# Shaping a minibinder for a Niemann-Pick type C2-like protein

The target is a Niemann-Pick disease type-C2 like protein from Obtectomera: MALYSSLLFAAFLGCGLAEFNVVTTRLCREVDASACTVNEVRIDPCVNSRLCHLKKGKNAKVSFDFTPQFSTTKLKTGLFGLKNGAEIPFDALYNADACTLTSCPTEAGKTQTLDFSLHIGKKLPTGNFEFKWKLWNEDNESQMCCYRTNVRLV

The starting design is a 64-residue minibinder: NILYMTPEERQRLVEIAEAGDFDAFFDYVREAQELSRSRSGSREEIEENLLFAGRLLHEYFMQD

Predicted structure:
Amino acid sequence: MALYSSLLFAAFLGCGLAEFNVVTTRLCREVDASACTVNEVRIDPCVNSRLCHLKKGKNAKVSFDFTPQFSTTKLKTGLFGLKNGAEIPFDALYNADACTLTSCPTEAGKTQTLDFSLHIGKKLPTGNFEFKWKLWNEDNESQMCCYRTNVRLV
Amino acid sequence: NILYMTPEERQRLVEIAEAGDFDAFFDYVREAQELSRSRSGSREEIEENLLFAGRLLHEYFMQD
């Protein structure tokens, strides 16, 4: 009896063609790198890893690996838009439960992944913008992972 | 990340958002955040004002 191996192989190849680039990030000013390492940030779609071009009206899929040096069942997250010196939270991820987006509890020294799909609104202007992503222990807010990345909205 | 706004300041931010002026929106919030360093209030007030600004950003700029 023949197996359907070739059919499954073709299906997997089709799913594997999406581009998912590792992007350049910077630490946030408000954190000590010893509390958490952000190991790798990936954004899809992104061609220019130093300045991702995100299309208005489309979603940007964000996936990042982090290694907290703290254990908690109460991991919180916030995503912020930075422009002209202002820092405004995105409503979708303001003081939100990160345990819906990544594994909880965290374990000190153990790398894990957070995934989220961010919609880029059509009414946003074309231009450069900065995202800041925070994760923190609700019971000790100094225990924080934070990174910034520059994007261009097109 | 501290933000305190009076009712008059919140109404002005609504007017800027309604006008669709993205740069003015972020400029106004920056100014309010700078002034907030010399103000005092509760953590609840900070969270309410940050959420207020975030909801306006969502409503007027993030939706299609």
């Amino acid at each position: 009896m023949a197996l359907y191996s070739s059919l499954l192989f073709a299906a997997f190849l089709g799913c594997g063609l999406a581009e998912f680039n590792v992007v350049t990030t910077r630490l946030c000013r408000e954190v000590d790198a010893s509390a958490c390492t952000v190991n790798e940030v990936r954004i899809d779609p992104c061609v220019n890893s130093r300045l991702c071009h995100l299309k208005k009206g489309k979603n940007a899929k964000v996936s990042f690996d982090f290694t907290p040096q703290f254990s908690t069942t109460k991991l919180k997250t916030g995503l912020f838009g930075l422009k002209n010196g202002a820092e405004i939270p995105f409503d979708a991820l303001y003081n939100a439960d990160a345990c819906t987006l990544t594994s909880c509890p965290t374990e000190a020294g153990k790398t894990q992944t957070l995934d989220f799909s961010l919609h880029i609104g059509k009414k946003l202007p074309t231009g450069n913008f900065e995202f800041k992503w925070k994760l923190w222990n609700e019971d000790n807010e100094s225990q924080m992972c934070c990174y910034r990345t520059n994007v261009r909205l097109v | 990340n501290i933000l305190y706004m009076t009712p008059e300041e919140r109404q002005r931010l609504v007017e800027i958002a309604e006008a669709g002026d993205f740069d003015a929106f972020f400029d106004y919030v920056r100014e309010a955040q700078e002034l907030s360093r010399s103000r005092s209030g509760s953590r609840e007030e900070i969270e309410e004002n940050l959420l207020f600004a975030g909801r306006l950003l969502h409503e007027y700029f993030m939706q299609d």

The site centres on target residues K83 to Y94, which include hydrophobic I88, P89 and F90 and acidic E87 and D91. It extends to a second stretch, H119 to F129, and to E141. The binder meets this surface with its second and third helices and both chain ends. Below, positions up to 64 belong to the binder and higher numbers to the target.

Every complex described here is a computed model, so each outcome is a prediction and not a measurement. Each candidate is made from, and compared with, the working design, meaning the best so far.

## Polar contacts and the Y94 edge

What follows from D64→N, given that the binder's terminal aspartate rests against target H119 and K122, hydrogen-bonding to H119 and the K122 backbone?

The predicted effect is strongly negative, and D64 stays. N64 is left with a backbone-to-backbone hydrogen bond to K122. Since the two side chains are similar in size, the negative charge probably matters beside this histidine and lysine.

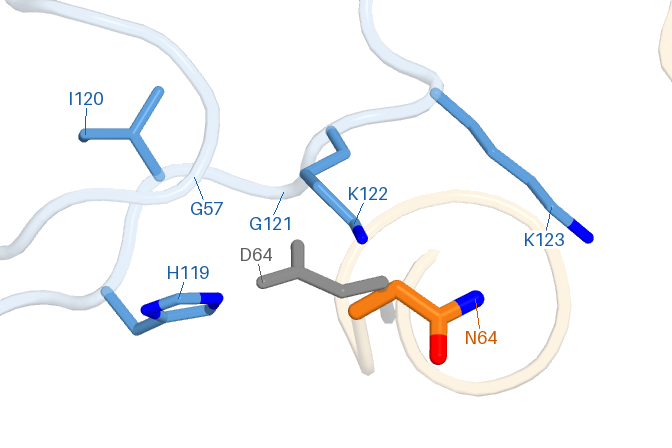
D64→N near target H119 and K122, with the old side chain gray, the new one orange and target residues blue. The close-ups each come from a single predicted structure, whose polar contacts are dashed; the text goes by what most predictions agree on, which may be fewer bonds.

R30, on helix 2, lies against target G85 and A86 and hydrogen-bonds to the N84 backbone. How does R30→M fare?

It is predicted to diminish binding and is set aside. Methionine keeps the packing without the hydrogen bond. A long nonpolar chain may be a poor match for this loop's polar backbone, which need not mean that arginine is essential.

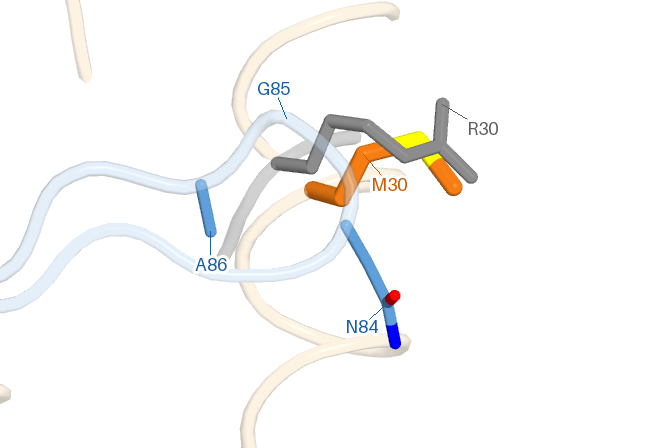
R30→M beside target N84, G85 and A86.

What happens when R55→Y replaces the helix 3 arginine that forms a salt bridge with target D91?

Predicted binding diminishes sharply, so R55 remains. Tyrosine only grazes D91, suggesting that a bulky neutral ring is a poor substitute for a flexible, oppositely charged partner.

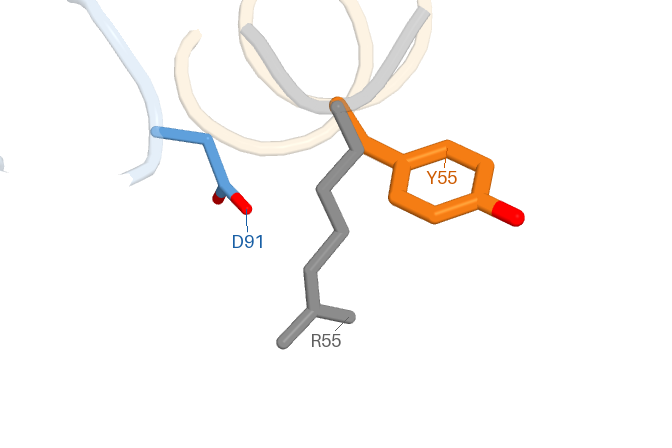
R55→Y beside target D91.

L51 leans on target Y94. What does L51→R do?

The predicted effect is positive, and R51 enters the working design. Arginine also leans on Y94, so the contacts alone do not explain the gain. Its positive charge may suit the aromatic ring and nearby D91.

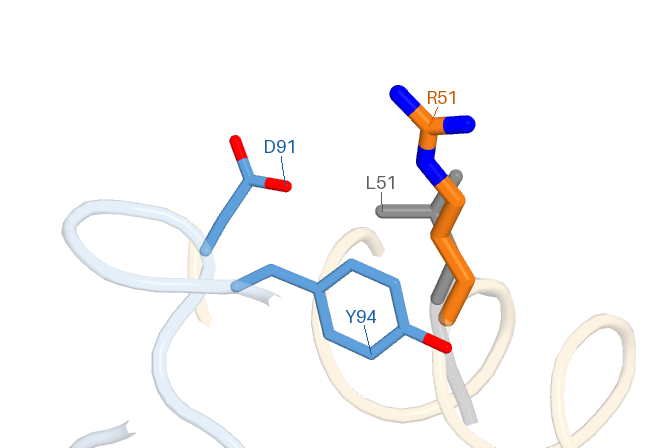
L51→R with target D91 and Y94.

The binder's first residue, N1, touches target E87. Does N1→S matter?

The predicted effect is neutral, and the working design keeps N1. Serine hydrogen-bonds to E87 and M62 gains contact with target F90, but neither brings an evident benefit.

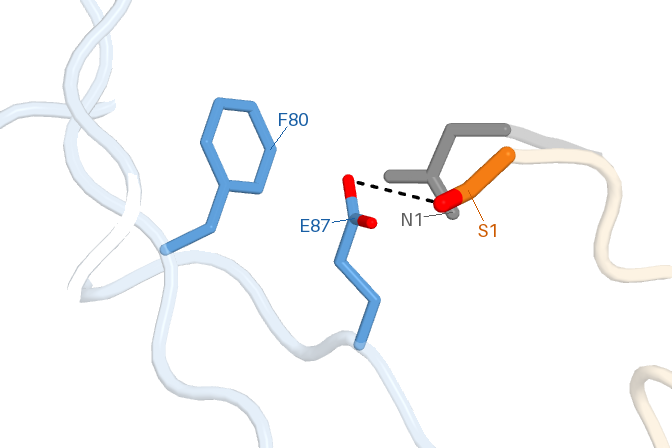
N1→S near target F80 and E87.

## Across both helices

R43 forms a salt bridge with target E141, R51 rests on Y94, and F61 skims G121, K123 and L124. What comes of R43→Q + R51→G + F61→R?

The candidate is predicted to diminish binding greatly and is dropped. R61 settles against G121 and L124, but Q43 has no stable contact and G51 hardly reaches Y94. Binder F22 also loses target K83, L124 and F129. The lost salt bridge and a helix-loosening glycine are plausible causes, though neither is isolated.

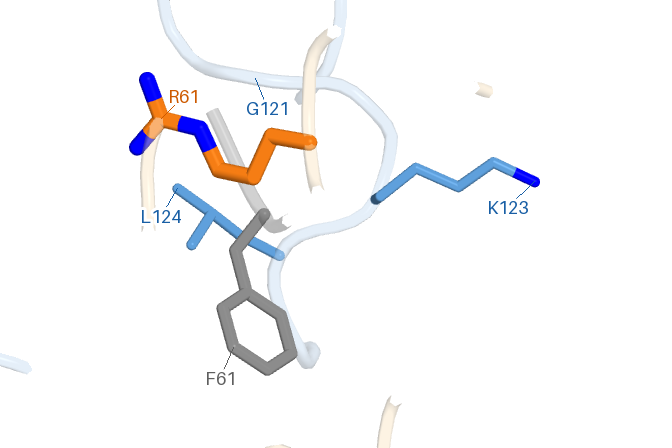
F61→R beside target G121, K123 and L124.

What about F22→L + R30→P + D64→L, where F22 contacts target K83, L124, P125 and F129, R30 meets N84 to A86, and D64 holds H119 and K122?

The predicted effect is severely negative, and nothing is carried forward. The model cannot place the binder reliably, so its new contacts are unknown. Proline may disrupt helix 2, and removing the charge at position 64 may add to the cost.

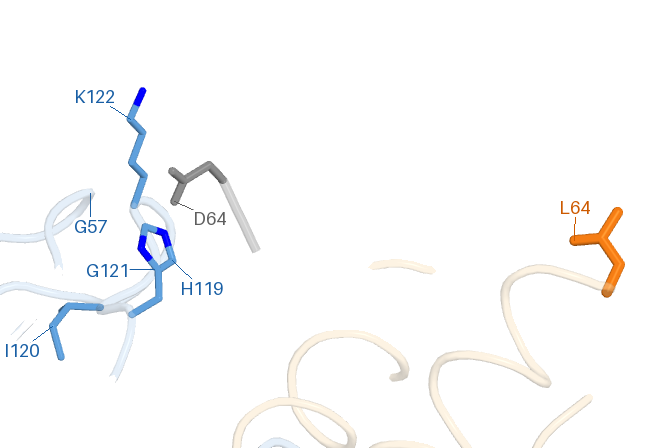
D64→L near target H119 and K122, with the variant laid onto the earlier design's pose.

R30 adjoins target N84 to A86, L50 sits on P89, and R51 on Y94. How does R30→L + L50→Y + R51→M compare?

Predicted binding falls steeply, and the working design stands. L30 touches N84 and G85, while Y50 and M51 keep their predecessors' partners. However, the N84 hydrogen bond from position 30 disappears, along with N1's contact with target E87 and the hydrogen bonds from Q33 to E87 and E47 to Y94. Together the mutations may shift how the helices sit.

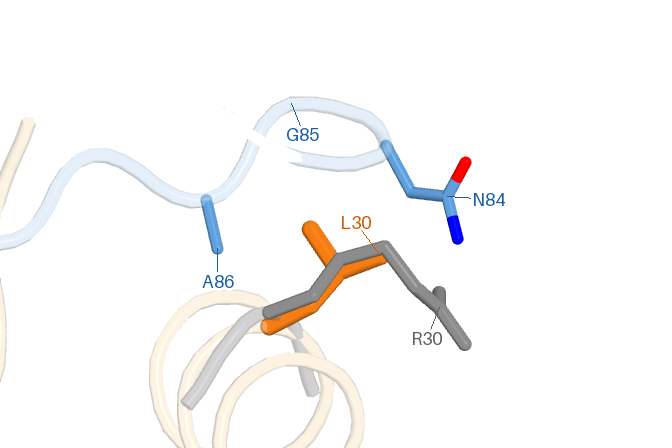
R30→L beside target N84, G85 and A86.

The ring of F22 lies among target K83, L124, P125 and F129. What is the result of F22→S?

It is predicted to boost binding, and S22 joins R51 in the working design. Serine stays against P125 and hydrogen-bonds to the K123 backbone. Binder F26, F61 and M62 gain contacts with target P125, K123 and F90, respectively, so a smaller residue may let its neighbours settle closer.

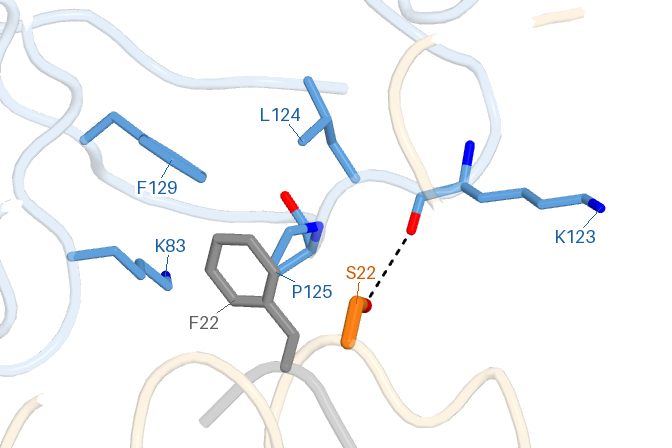
F22→S among target K83, K123, L124, P125 and F129.

## Around D91 and the hydrophobic centre

N1 touches target E87, R55 now only brushes D91, and H58 rests against D91. What does N1→E + R55→D + H58→R bring?

The predicted effect is negative, and the set is discarded. R58 keeps the D91 contact, D55 scarcely reaches target A92, and E1 puts its negative charge against E87. Adding acids to an acidic stretch probably hurts, although the individual effects cannot be separated.

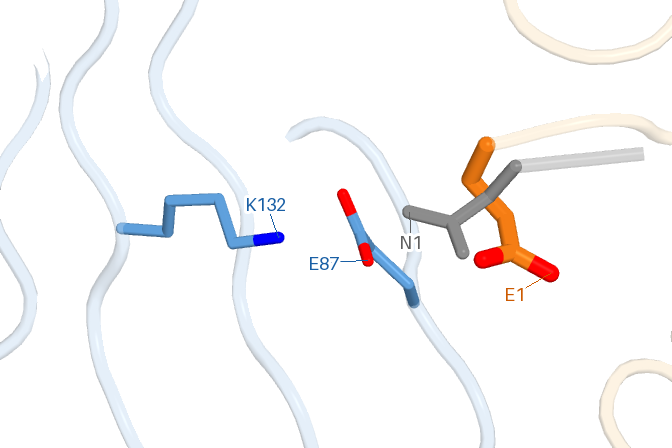
N1→E near target E87 and K132.

G54 makes only faint contact with target I88, P89 and D91. How does G54→E turn out?

It is predicted to diminish binding substantially, so glycine stays. Glutamate presses against P89, D91 and Y94, bringing like charges together at D91. H58 gains a hydrogen bond to D91, but L57 loses target I88 and M62 loses F90. Both crowding and repulsion are likely.

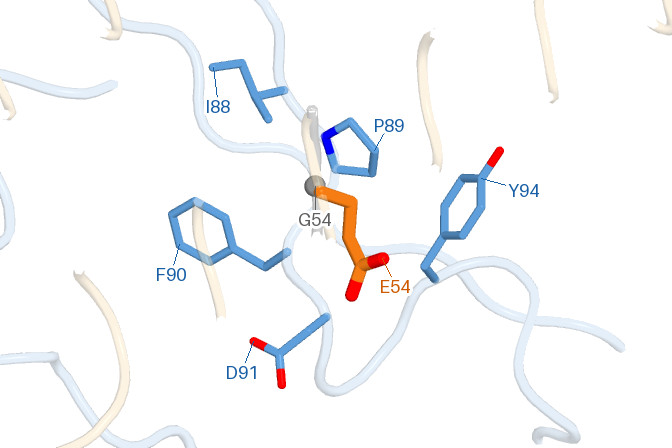
G54→E among target I88, P89, F90, D91 and Y94.

What does M62→N change, when the methionine lies against target F90 and L124?

Predicted binding is essentially unchanged, and M62 is retained. Asparagine hydrogen-bonds to the backbone of target H119 and G121. L57 and F61 pick up L124, while L57 gives up F90. The new interactions seem to balance the lost hydrophobic ones.

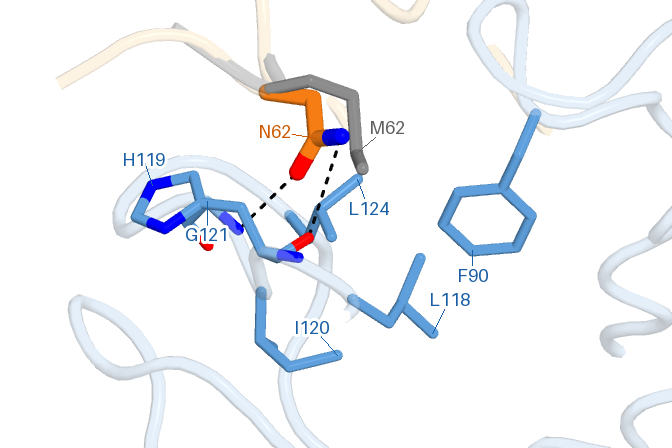
M62→N near target F90, H119, G121 and L124.

## The E87 strand and the K123 loop

With N1 resting on target E87, what is the effect of N1→M?

The predicted effect is negligible, and the mutation is not kept. Methionine reaches target F80 as well as E87, but extra packing may be worth little at a presumably mobile chain end.

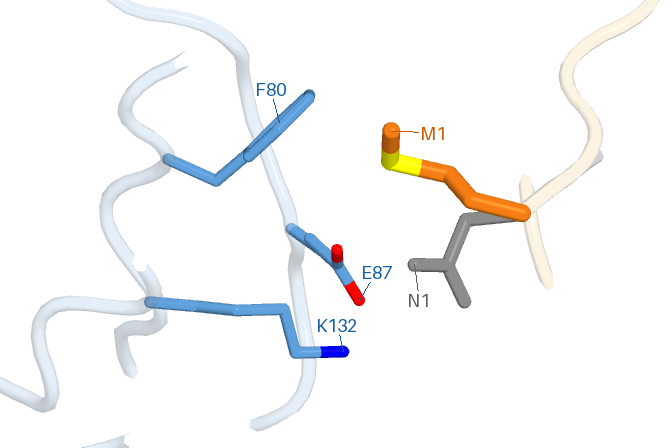
N1→M near target F80, E87 and K132.

V29 fits against target A86 and I88. How does the design respond to V29→R?

The predicted effect is large and negative, so valine remains. Arginine keeps both partners and hydrogen-bonds to the E87 backbone. Elsewhere, Q33 gains target G85 and A86, L57 trades F90 for L124, N1 loses E87 and D64 loses G121. This reshuffling suggests that a long, charged side chain is hard to accommodate here.

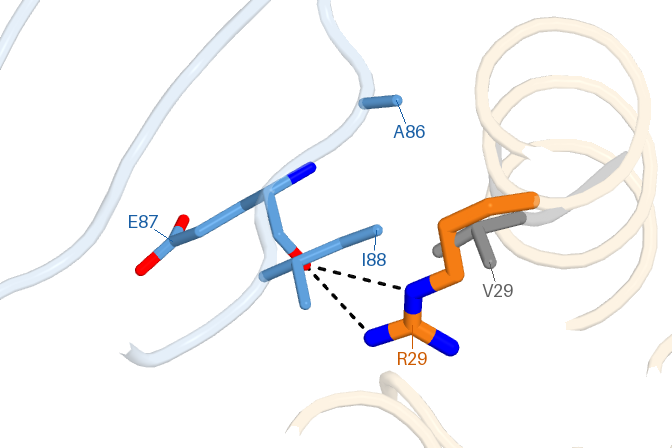
V29→R against target A86, E87 and I88.

S22 hydrogen-bonds to the target's K123 backbone and touches P125. What if the mutation is S22→Q?

It is predicted to diminish binding, and serine stays. Glutamine makes the same contacts, though D64 loses target G121. The contacts explain little, but the result fits a preference for a small residue at position 22.

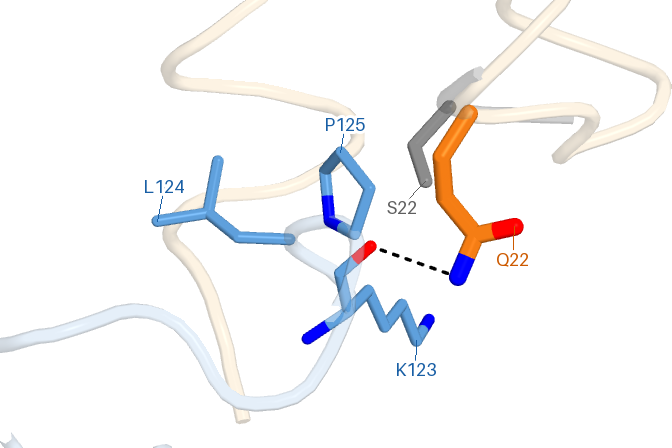
S22→Q beside target K123, L124 and P125.

Y60 is only just within reach of target K123. What does Y60→F do?

Predicted binding holds level, and Y60 is kept. Phenylalanine is equally peripheral, so the hydroxyl probably contributes little to the interface.

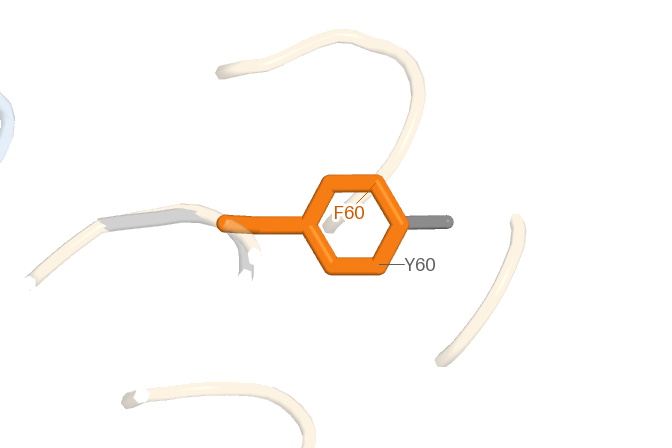
Y60→F, with no target residue close enough to be drawn.

How does N1→Q, which lengthens the amide side chain touching target E87, compare?

The predicted effect is neutral, leaving the working design as it is. Glutamine touches E87 too, consistent with a tolerant position.

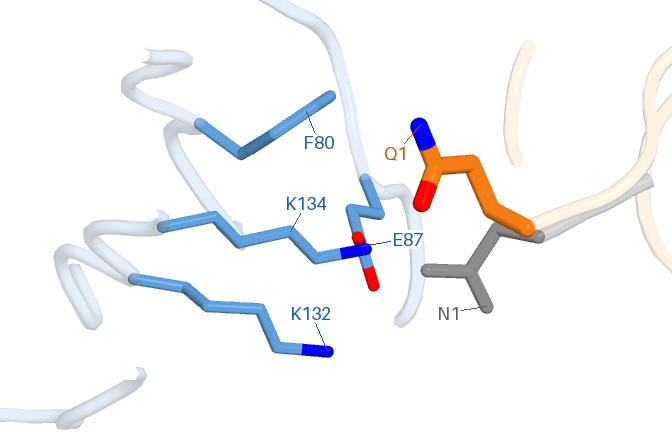
N1→Q near target F80, E87, K132 and K134.

N1 meets target E87, L57 covers I88 and F90, and H58 adjoins D91. What results from N1→M + L57→F + H58→D?

The combination is predicted to diminish binding and is not adopted. M1 adds target F80 and F57 adds L124, but D58 places an acid against D91, and S22 loses its hydrogen bond to K123. Since N1→M is neutral alone, suspicion falls on the other two mutations, with charge repulsion a likely factor.

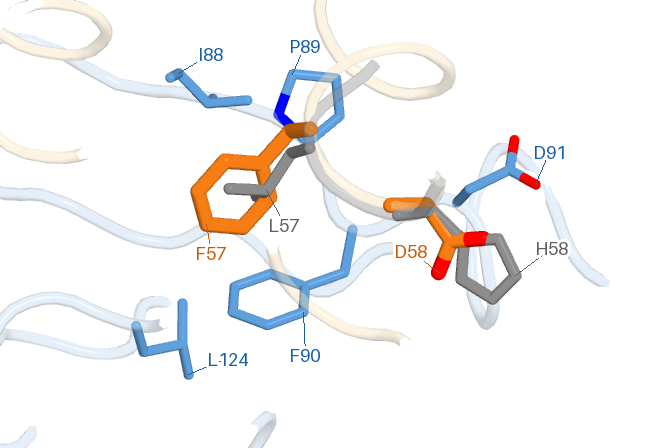
L57→F + H58→D near target I88, F90, D91 and L124.

N1 touches target E87, R30 bonds to the N84 backbone and lies on G85 and A86, and A32 has no consistent target partner. What about N1→S + R30→G + A32→M?

The predicted effect is positive, and all three mutations enter the working design. S1 still touches E87, G30 hardly meets the target, and M32 has no stable contact. Meanwhile, binder S22, D23 and D27 gain packing against target L124, P125 and N84, respectively. Removing bulk at position 30 may let helix 2 sit closer, but no single mutation can be credited.

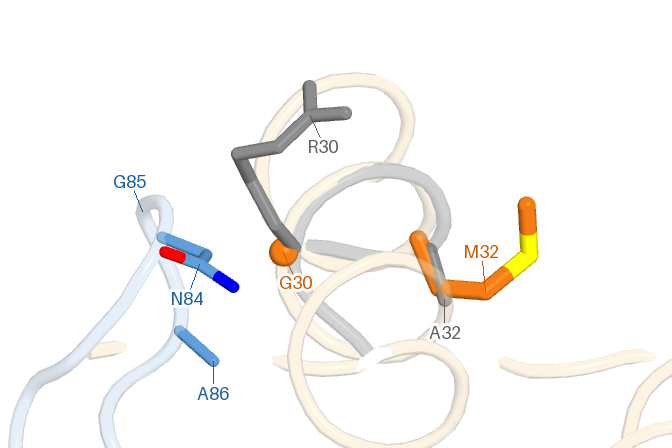
R30→G + A32→M with target N84, G85 and A86.

## The whole interface

The best design overall carries N1→S + F22→S + R30→G + A32→M + L51→R. It is predicted to bind far better than the start, and its interface is modelled with confidence.

Its sequence is: SILYMTPEERQRLVEIAEAGDSDAFFDYVGEMQELSRSRSGSREEIEENLRFAGRLLHEYFMQD

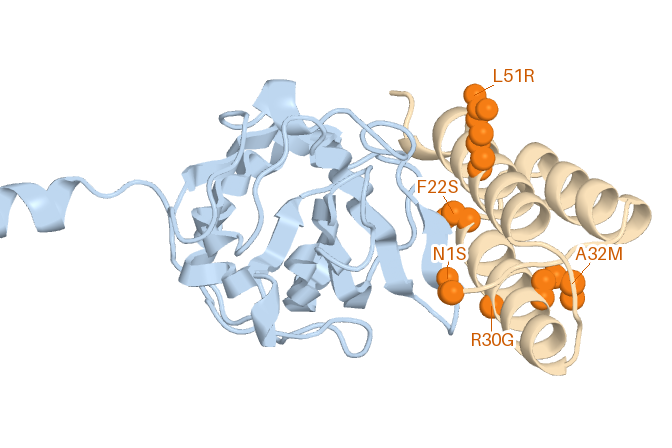
The final complex, with the target pale blue, the binder pale orange and side chains that differ from the start as orange spheres.

The predictions favor a hydrophobic centre, with binder F25, F26, V29 and L57 around target I88, L50 on P89, and L57 and M62 on F90. Around it they favor complementary polar partners: D64 at target H119 and K122, R55 at D91, and R51 on Y94. The best model also retains R43 at target E141 and hydrogen bonds from D27 to N84 and Q33 to E87, though none of these is tested alone.

Size appears to matter as well. The preferred residues are a small polar serine at 22, compact valine at 29 and glycine at 54, while glycine at 30 is supported only in combination. Positions 1, 60 and 62 tolerate the single mutations tried. The predictions argue against acids facing target D91, long charged side chains at 29 or 54, tyrosine in place of R55, and removing the side-chain charge of D64.